Mutations in a minibinder designed against Mini-ribonuclease 3

The starting design is a 68-residue minibinder that sets two helices against a largely helical surface of its target, Mini-ribonuclease 3 from Acholeplasmatales. All structures and binding changes described here are computed predictions, with nothing measured in the lab.

Target sequence: MKPELLNGANLAFIGDAFYELFIRKYLLDQNITNQNDLHRQCVKYVSAEGHNRIVAELEKTFTEEELVIFKRGRNHKYNISRKNLKKNEYLNSSGFEAVLGYLYLRGNIARAEEIATQAIAVIEAKNE

Starting design: SLRELTRRAWRLAGKYAKLLGPSVGVRIGKAILRVEKSKDEREMRRFIRRLERELRRARRRARRAAAQ

From the binder's first helix, W10 rests on target Q118 and A121. Along the second helix, binder V26 sits against target Y26, I120 and A121, and binder L33 covers target V122. Binder K30 lies across target A121 and E124 and forms salt bridges with E124 and E128, while binder E36 is close to another negative charge, target E57.

The first round combines L33→D and R34→M, and the binder is predicted to rank far below the starting design. The variant cannot be placed reliably on the target, so its contacts are unknown. Binder R34 only grazes target E128, which makes a charge in place of the nonpolar contact with target V122 the likelier cause, although the two effects are not separated. Neither mutation is kept.

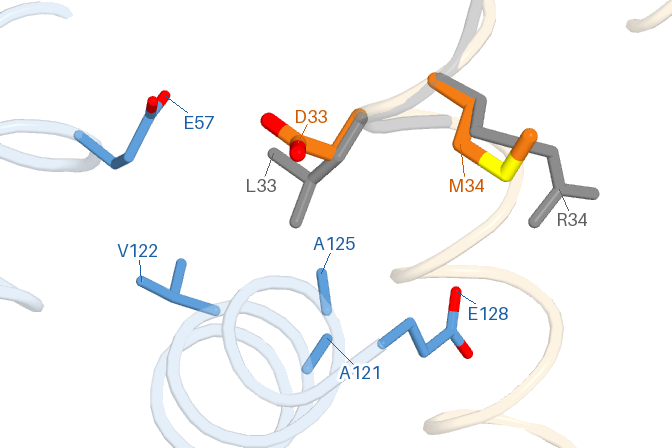
L33→D and R34→M laid onto the earlier design's pose, with old side chains in gray, new ones in orange and target E57, A121, V122, A125 and E128 in blue. Dashes in these pictures mark polar contacts in a single prediction; the text goes by what most predictions agree on, which may be fewer bonds.

In round two, the P22→T variant is predicted to be better able to bind the target. The proline, in the binder's second helix, only brushes target T117, whereas threonine lies against T117 and the aromatic target residues F22 and Y26. Its small, branched side chain appears to fit this patch, and removing proline may also free the local backbone. This variant becomes the best design so far.

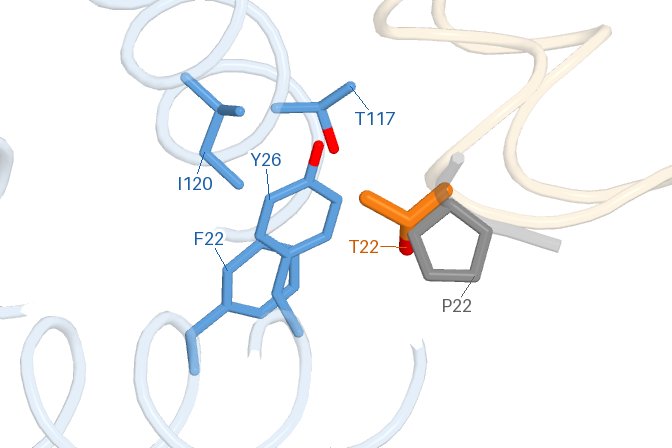
P22→T beside target F22, Y26, T117 and I120.

When L33→F is applied in round three, modelled binding weakens. Leucine contacts target V122, and phenylalanine extends this to A121 and A125. The wider contact does not explain the loss, though a rigid ring may fit this surface less comfortably. Leucine stays.

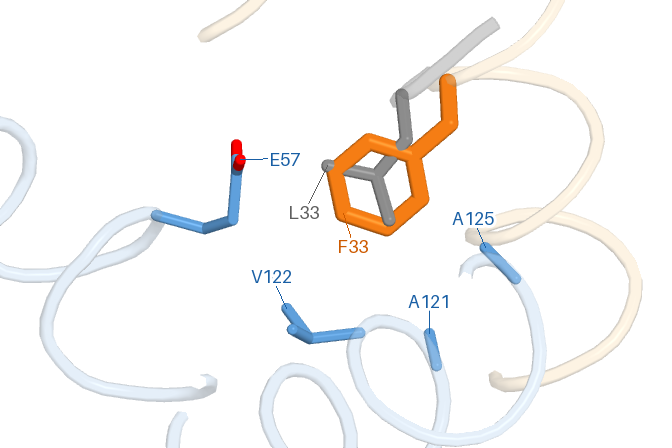
L33→F with target E57, A121, V122 and A125.

V26→I, in round four, diminishes predicted affinity. Isoleucine meets the same target residues as valine, Y26, I120 and A121. Elsewhere, binder R3 gains contact with target K60, but binder T22 loses target F22 and Y26. The extra carbon may shift the binder enough to lift T22 off the aromatic patch, and valine is retained.

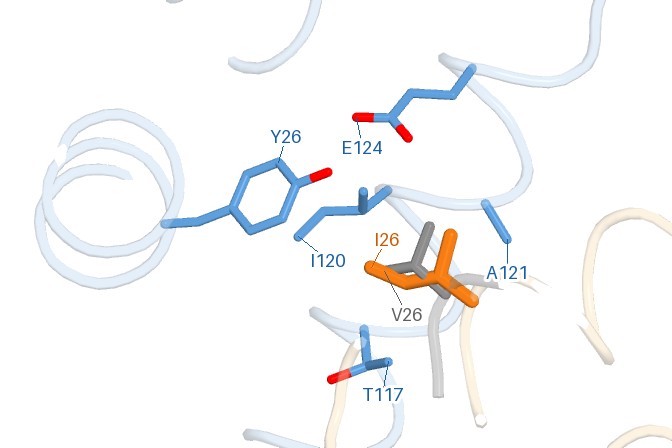
V26→I among target Y26, T117, I120, A121 and E124.

With T22→F in round five, the binder is expected to rank far below the best design so far. Threonine reaches target F22, Y26 and T117, but the new ring touches only target F22. Binder R3 again meets target K60, suggesting that added bulk in this region tilts the binder. The mutation is dropped.

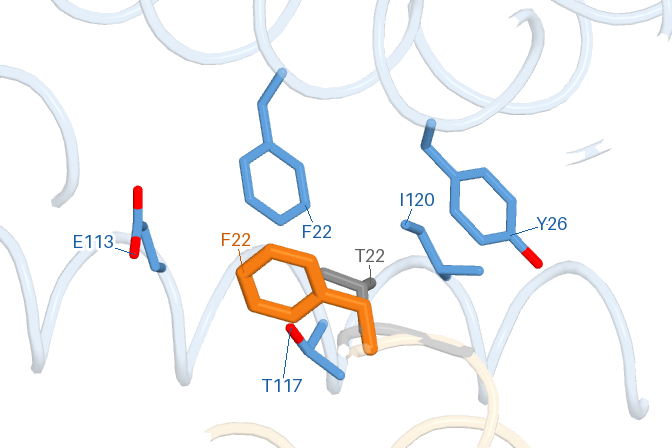
T22→F near target F22, Y26, T117 and I120.

Round six pairs E36→K with S38→K, and the variant is predicted to be better able to bind. Binder E36 forms a salt bridge with target K60 but sits near the negative target E57. Lysine gives up that bridge and pairs with E57 instead. Binder position 38 makes no stable contact before or after, so the charge reversal is the more plausible contributor, though it is not tested alone. Both mutations are carried forward with T22.

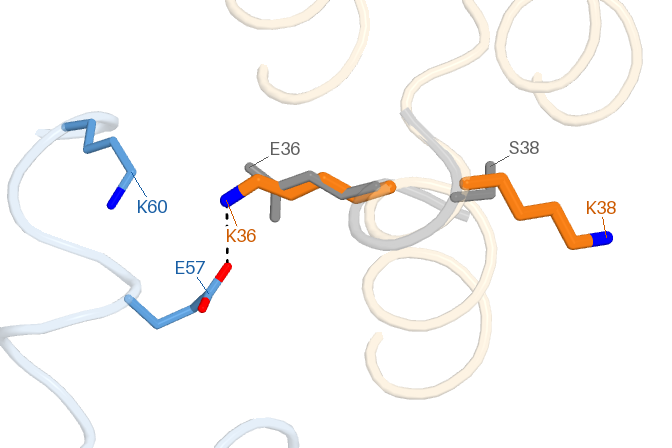
E36→K and S38→K with target E57 and K60.

When L33→V is applied in round seven, binding is expected to weaken. In the best design so far, binder L33 lies against target E57 and V122. Valine loses both and touches target A125, probably because it is too short to span the same space. A salt bridge gained between binder K30 and target E128 does not make up the difference, and leucine stays.

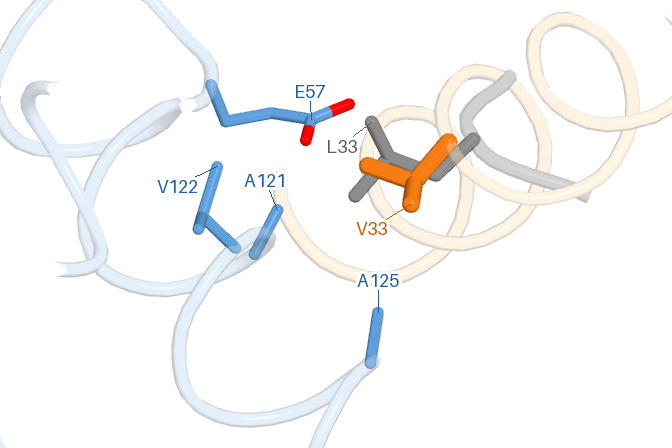
L33→V beside target E57, A121, V122 and A125.

T22→Q and V26→M together, in round eight, sharply diminish predicted affinity. Glutamine leaves target F22 and Y26 to rest on and hydrogen-bond with T117, while methionine keeps valine's partners and adds T117. Binder W10 trades target A121 for E57 and T61, and binder K30 loses target A125. The two longer side chains seem to displace the wider interface, and both are discarded.

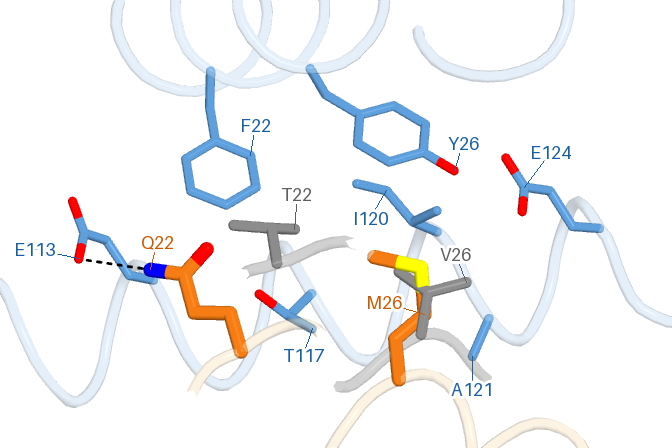
T22→Q and V26→M with target F22, Y26, T117, I120 and A121.

With R3→Y and L33→V in round nine, the binder is predicted to rank below the best design so far. Arginine scarcely reaches target K60, whereas tyrosine lies on it and hydrogen-bonds to its backbone. Binder S23 also gains a hydrogen bond to target Q30. Valine, however, again exchanges target E57 and V122 for A125, and the added contacts apparently cannot offset this. Neither mutation is kept.

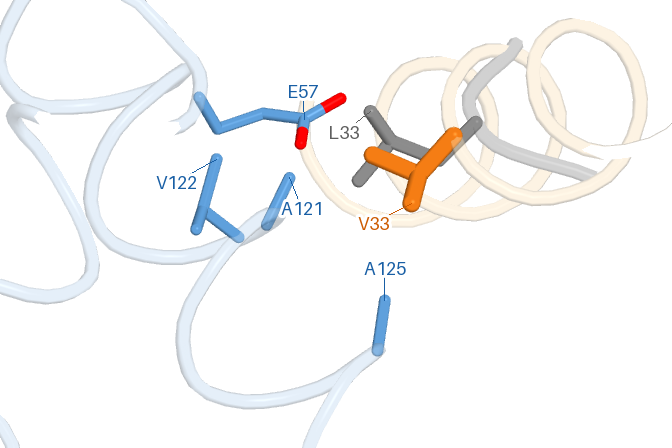
L33→V near target E57, A121, V122 and A125.

In round ten, the variant with W10→Y and V26→L is predicted to be far less able to bind. Beforehand, binder W10 spans target L58, Q118 and A121, and binder V26 meets target Y26, I120 and A121. Afterwards, no dependable binding arrangement emerges. A smaller ring at one site and a larger side chain at the other could each disturb the fit, so neither can be singled out. Both are set aside.

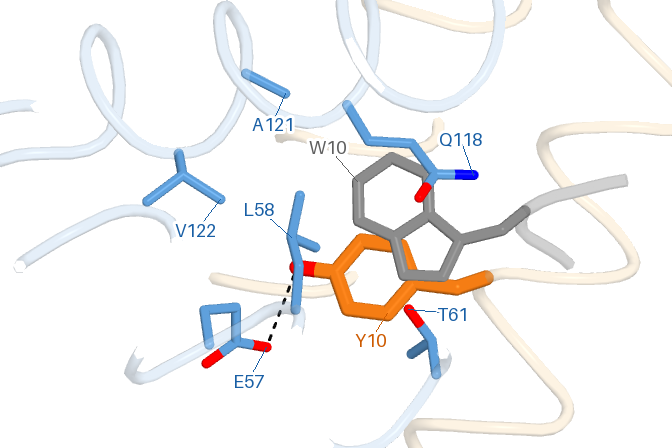
W10→Y with target L58, T61, Q118, A121 and V122.

When R11→K is applied in round eleven, modelled binding persists about unchanged. Arginine only skims target E114. Lysine forms a salt bridge with it but also approaches the positive target R111, so attraction and repulsion may roughly cancel. The hydrogen bond from binder S23 to target Q30 reappears without evident benefit, and arginine stays.

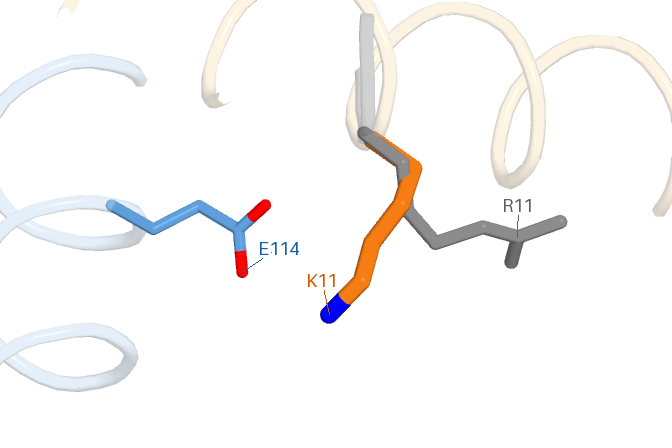
R11→K beside target E114.

R7→Q with V26→I, in round twelve, greatly diminishes predicted affinity. Arginine makes only glancing contact with target K60 and T61, while glutamine rests on K60 and hydrogen-bonds to its backbone. Isoleucine keeps valine's partners, but binder T22 again loses target F22 and Y26, as it does with V26→I alone. Binder W10 gains target T61 and V122, and binder K30 loses target A125. Isoleucine probably accounts for part of the decline, and neither mutation is retained.

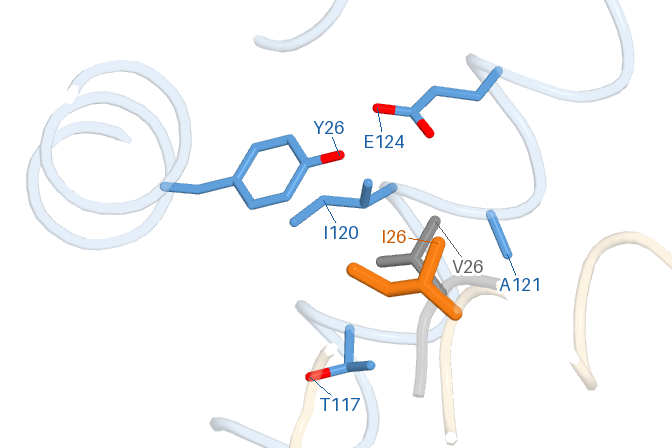
V26→I with target Y26, T117, I120, A121 and E124.

Round thirteen applies L33→F to the design that now carries K36 and K38, and the binder is expected to rank far below the best design so far. Phenylalanine keeps leucine's contacts with target E57 and V122 and adds A125, while binder K30 gains a salt bridge to target E128. As in round three, the contacts do not account for the loss. Leucine stays.

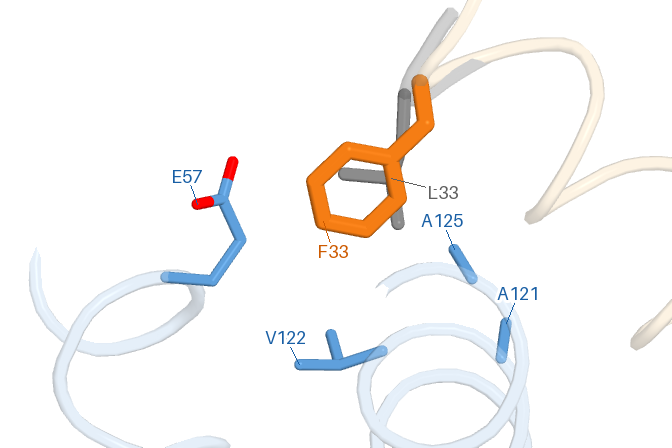
L33→F among target E57, A121, V122 and A125.

In round fourteen, the variant with T22→Y and L33→N is predicted to be much less able to bind. Its position on the target is too uncertain to assign contacts. Tyrosine may crowd target F22 and Y26, and asparagine offers a short polar group where leucine meets target E57 and V122. Either could be responsible, and both are dropped.

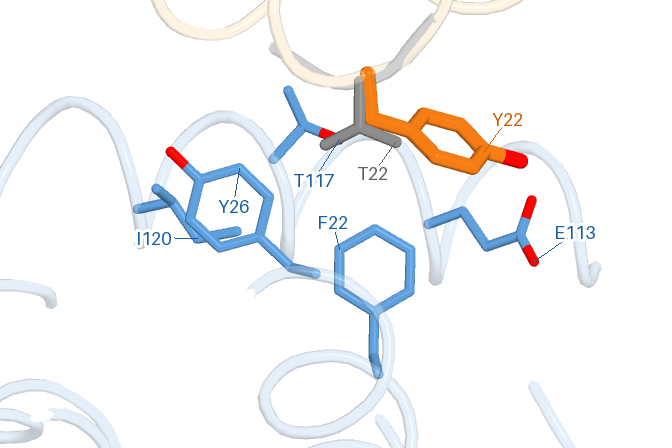
T22→Y laid onto the earlier design's pose, near target F22, Y26, T117 and I120.

When K30→N is applied in round fifteen, binding is expected to weaken greatly. Lysine runs along target A121, E124 and A125 and forms a salt bridge with E124. Asparagine replaces all of this with a hydrogen bond to the backbone of A125, presumably because it lacks both the length and the charge. Lysine is retained.

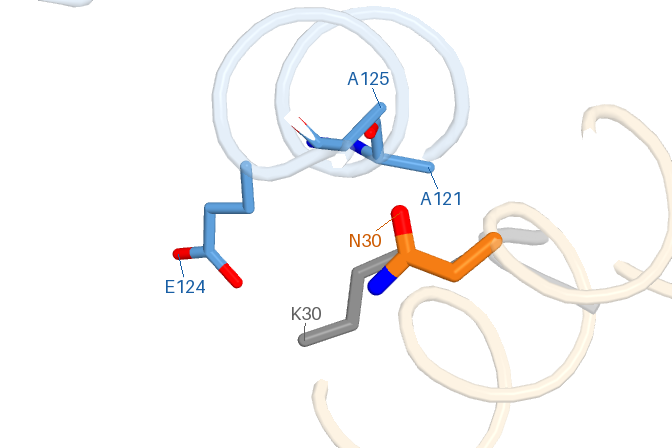
K30→N with target A121, E124 and A125.

K30→Q, in round sixteen, diminishes predicted affinity. Glutamine still lies on target E124 and hydrogen-bonds to its backbone, but the salt bridge and the contacts with target A121 and A125 are gone. Elsewhere, binder S23 bonds to target Q30, and binder K36 settles against target E57. The milder loss than with asparagine suggests that length recovers part of lysine's role, but lysine stays.

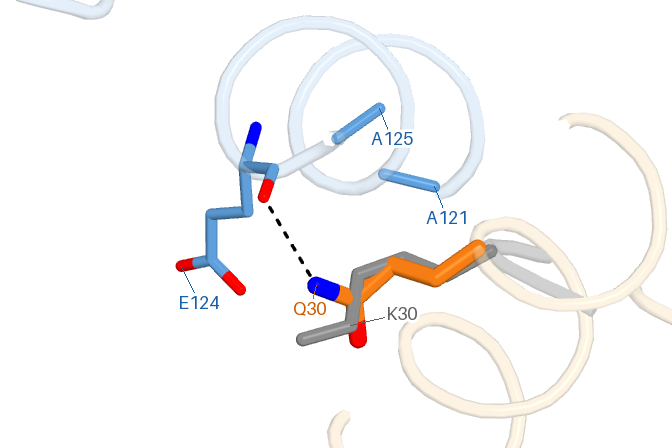
K30→Q beside target A121, E124 and A125.

With A13→T in round seventeen, the binder is predicted to rank far above the best design so far. Alanine, in the first helix, has no lasting contact with the target, whereas threonine both rests against and hydrogen-bonds to target Q118. Binder W10 adjusts too, exchanging target A121 for T61 and gaining a backbone hydrogen bond to Q118. Threonine appears to fill an unused space while giving the glutamine amide a polar partner, and the mutation is kept.

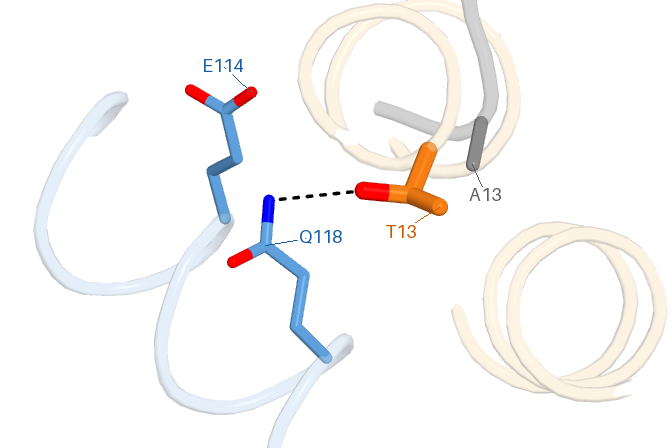
A13→T with target E114 and Q118.

The best design overall carries A13→T, P22→T, E36→K and S38→K. It is predicted to bind far better than the starting design, and its interface is modelled with confidence.

Final design: SLRELTRRAWRLTGKYAKLLGTSVGVRIGKAILRVKKKKDEREMRRFIRRLERELRRARRRARRAAAQ

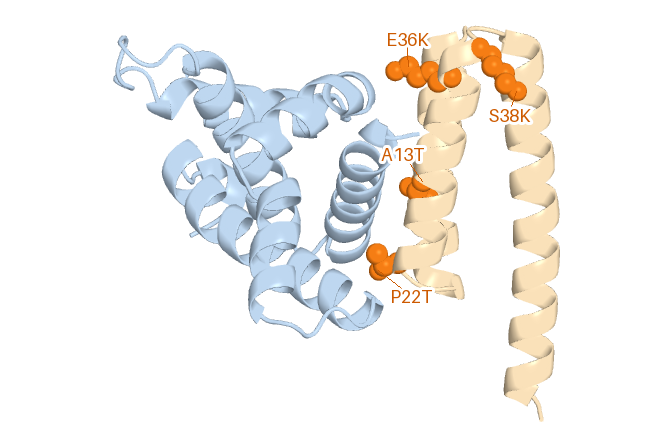
The whole final complex, with the target in pale blue, the binder in pale orange and the side chains that differ from the start as orange spheres.

Against this target, the predictions favor a first helix that engages target Q118, with a small hydrogen-bonding threonine at binder position 13 beside W10, which also covers target L58 and T61. On the second helix, they favor compact, branched residues: threonine at 22 against target F22 and Y26, and valine at 26 against target Y26, I120 and A121. Binder position 33 does best with leucine, which reaches target E57 and V122 without an aromatic ring. The target's acidic residues suit lysines, at binder position 30 for E124 and at 36 for E57, the latter tested only together with K38. The predictions disfavor larger side chains at binder positions 22 and 26, shorter, aromatic or probably polar ones at 33, and neutral amides at 30, even when such mutations add contacts elsewhere.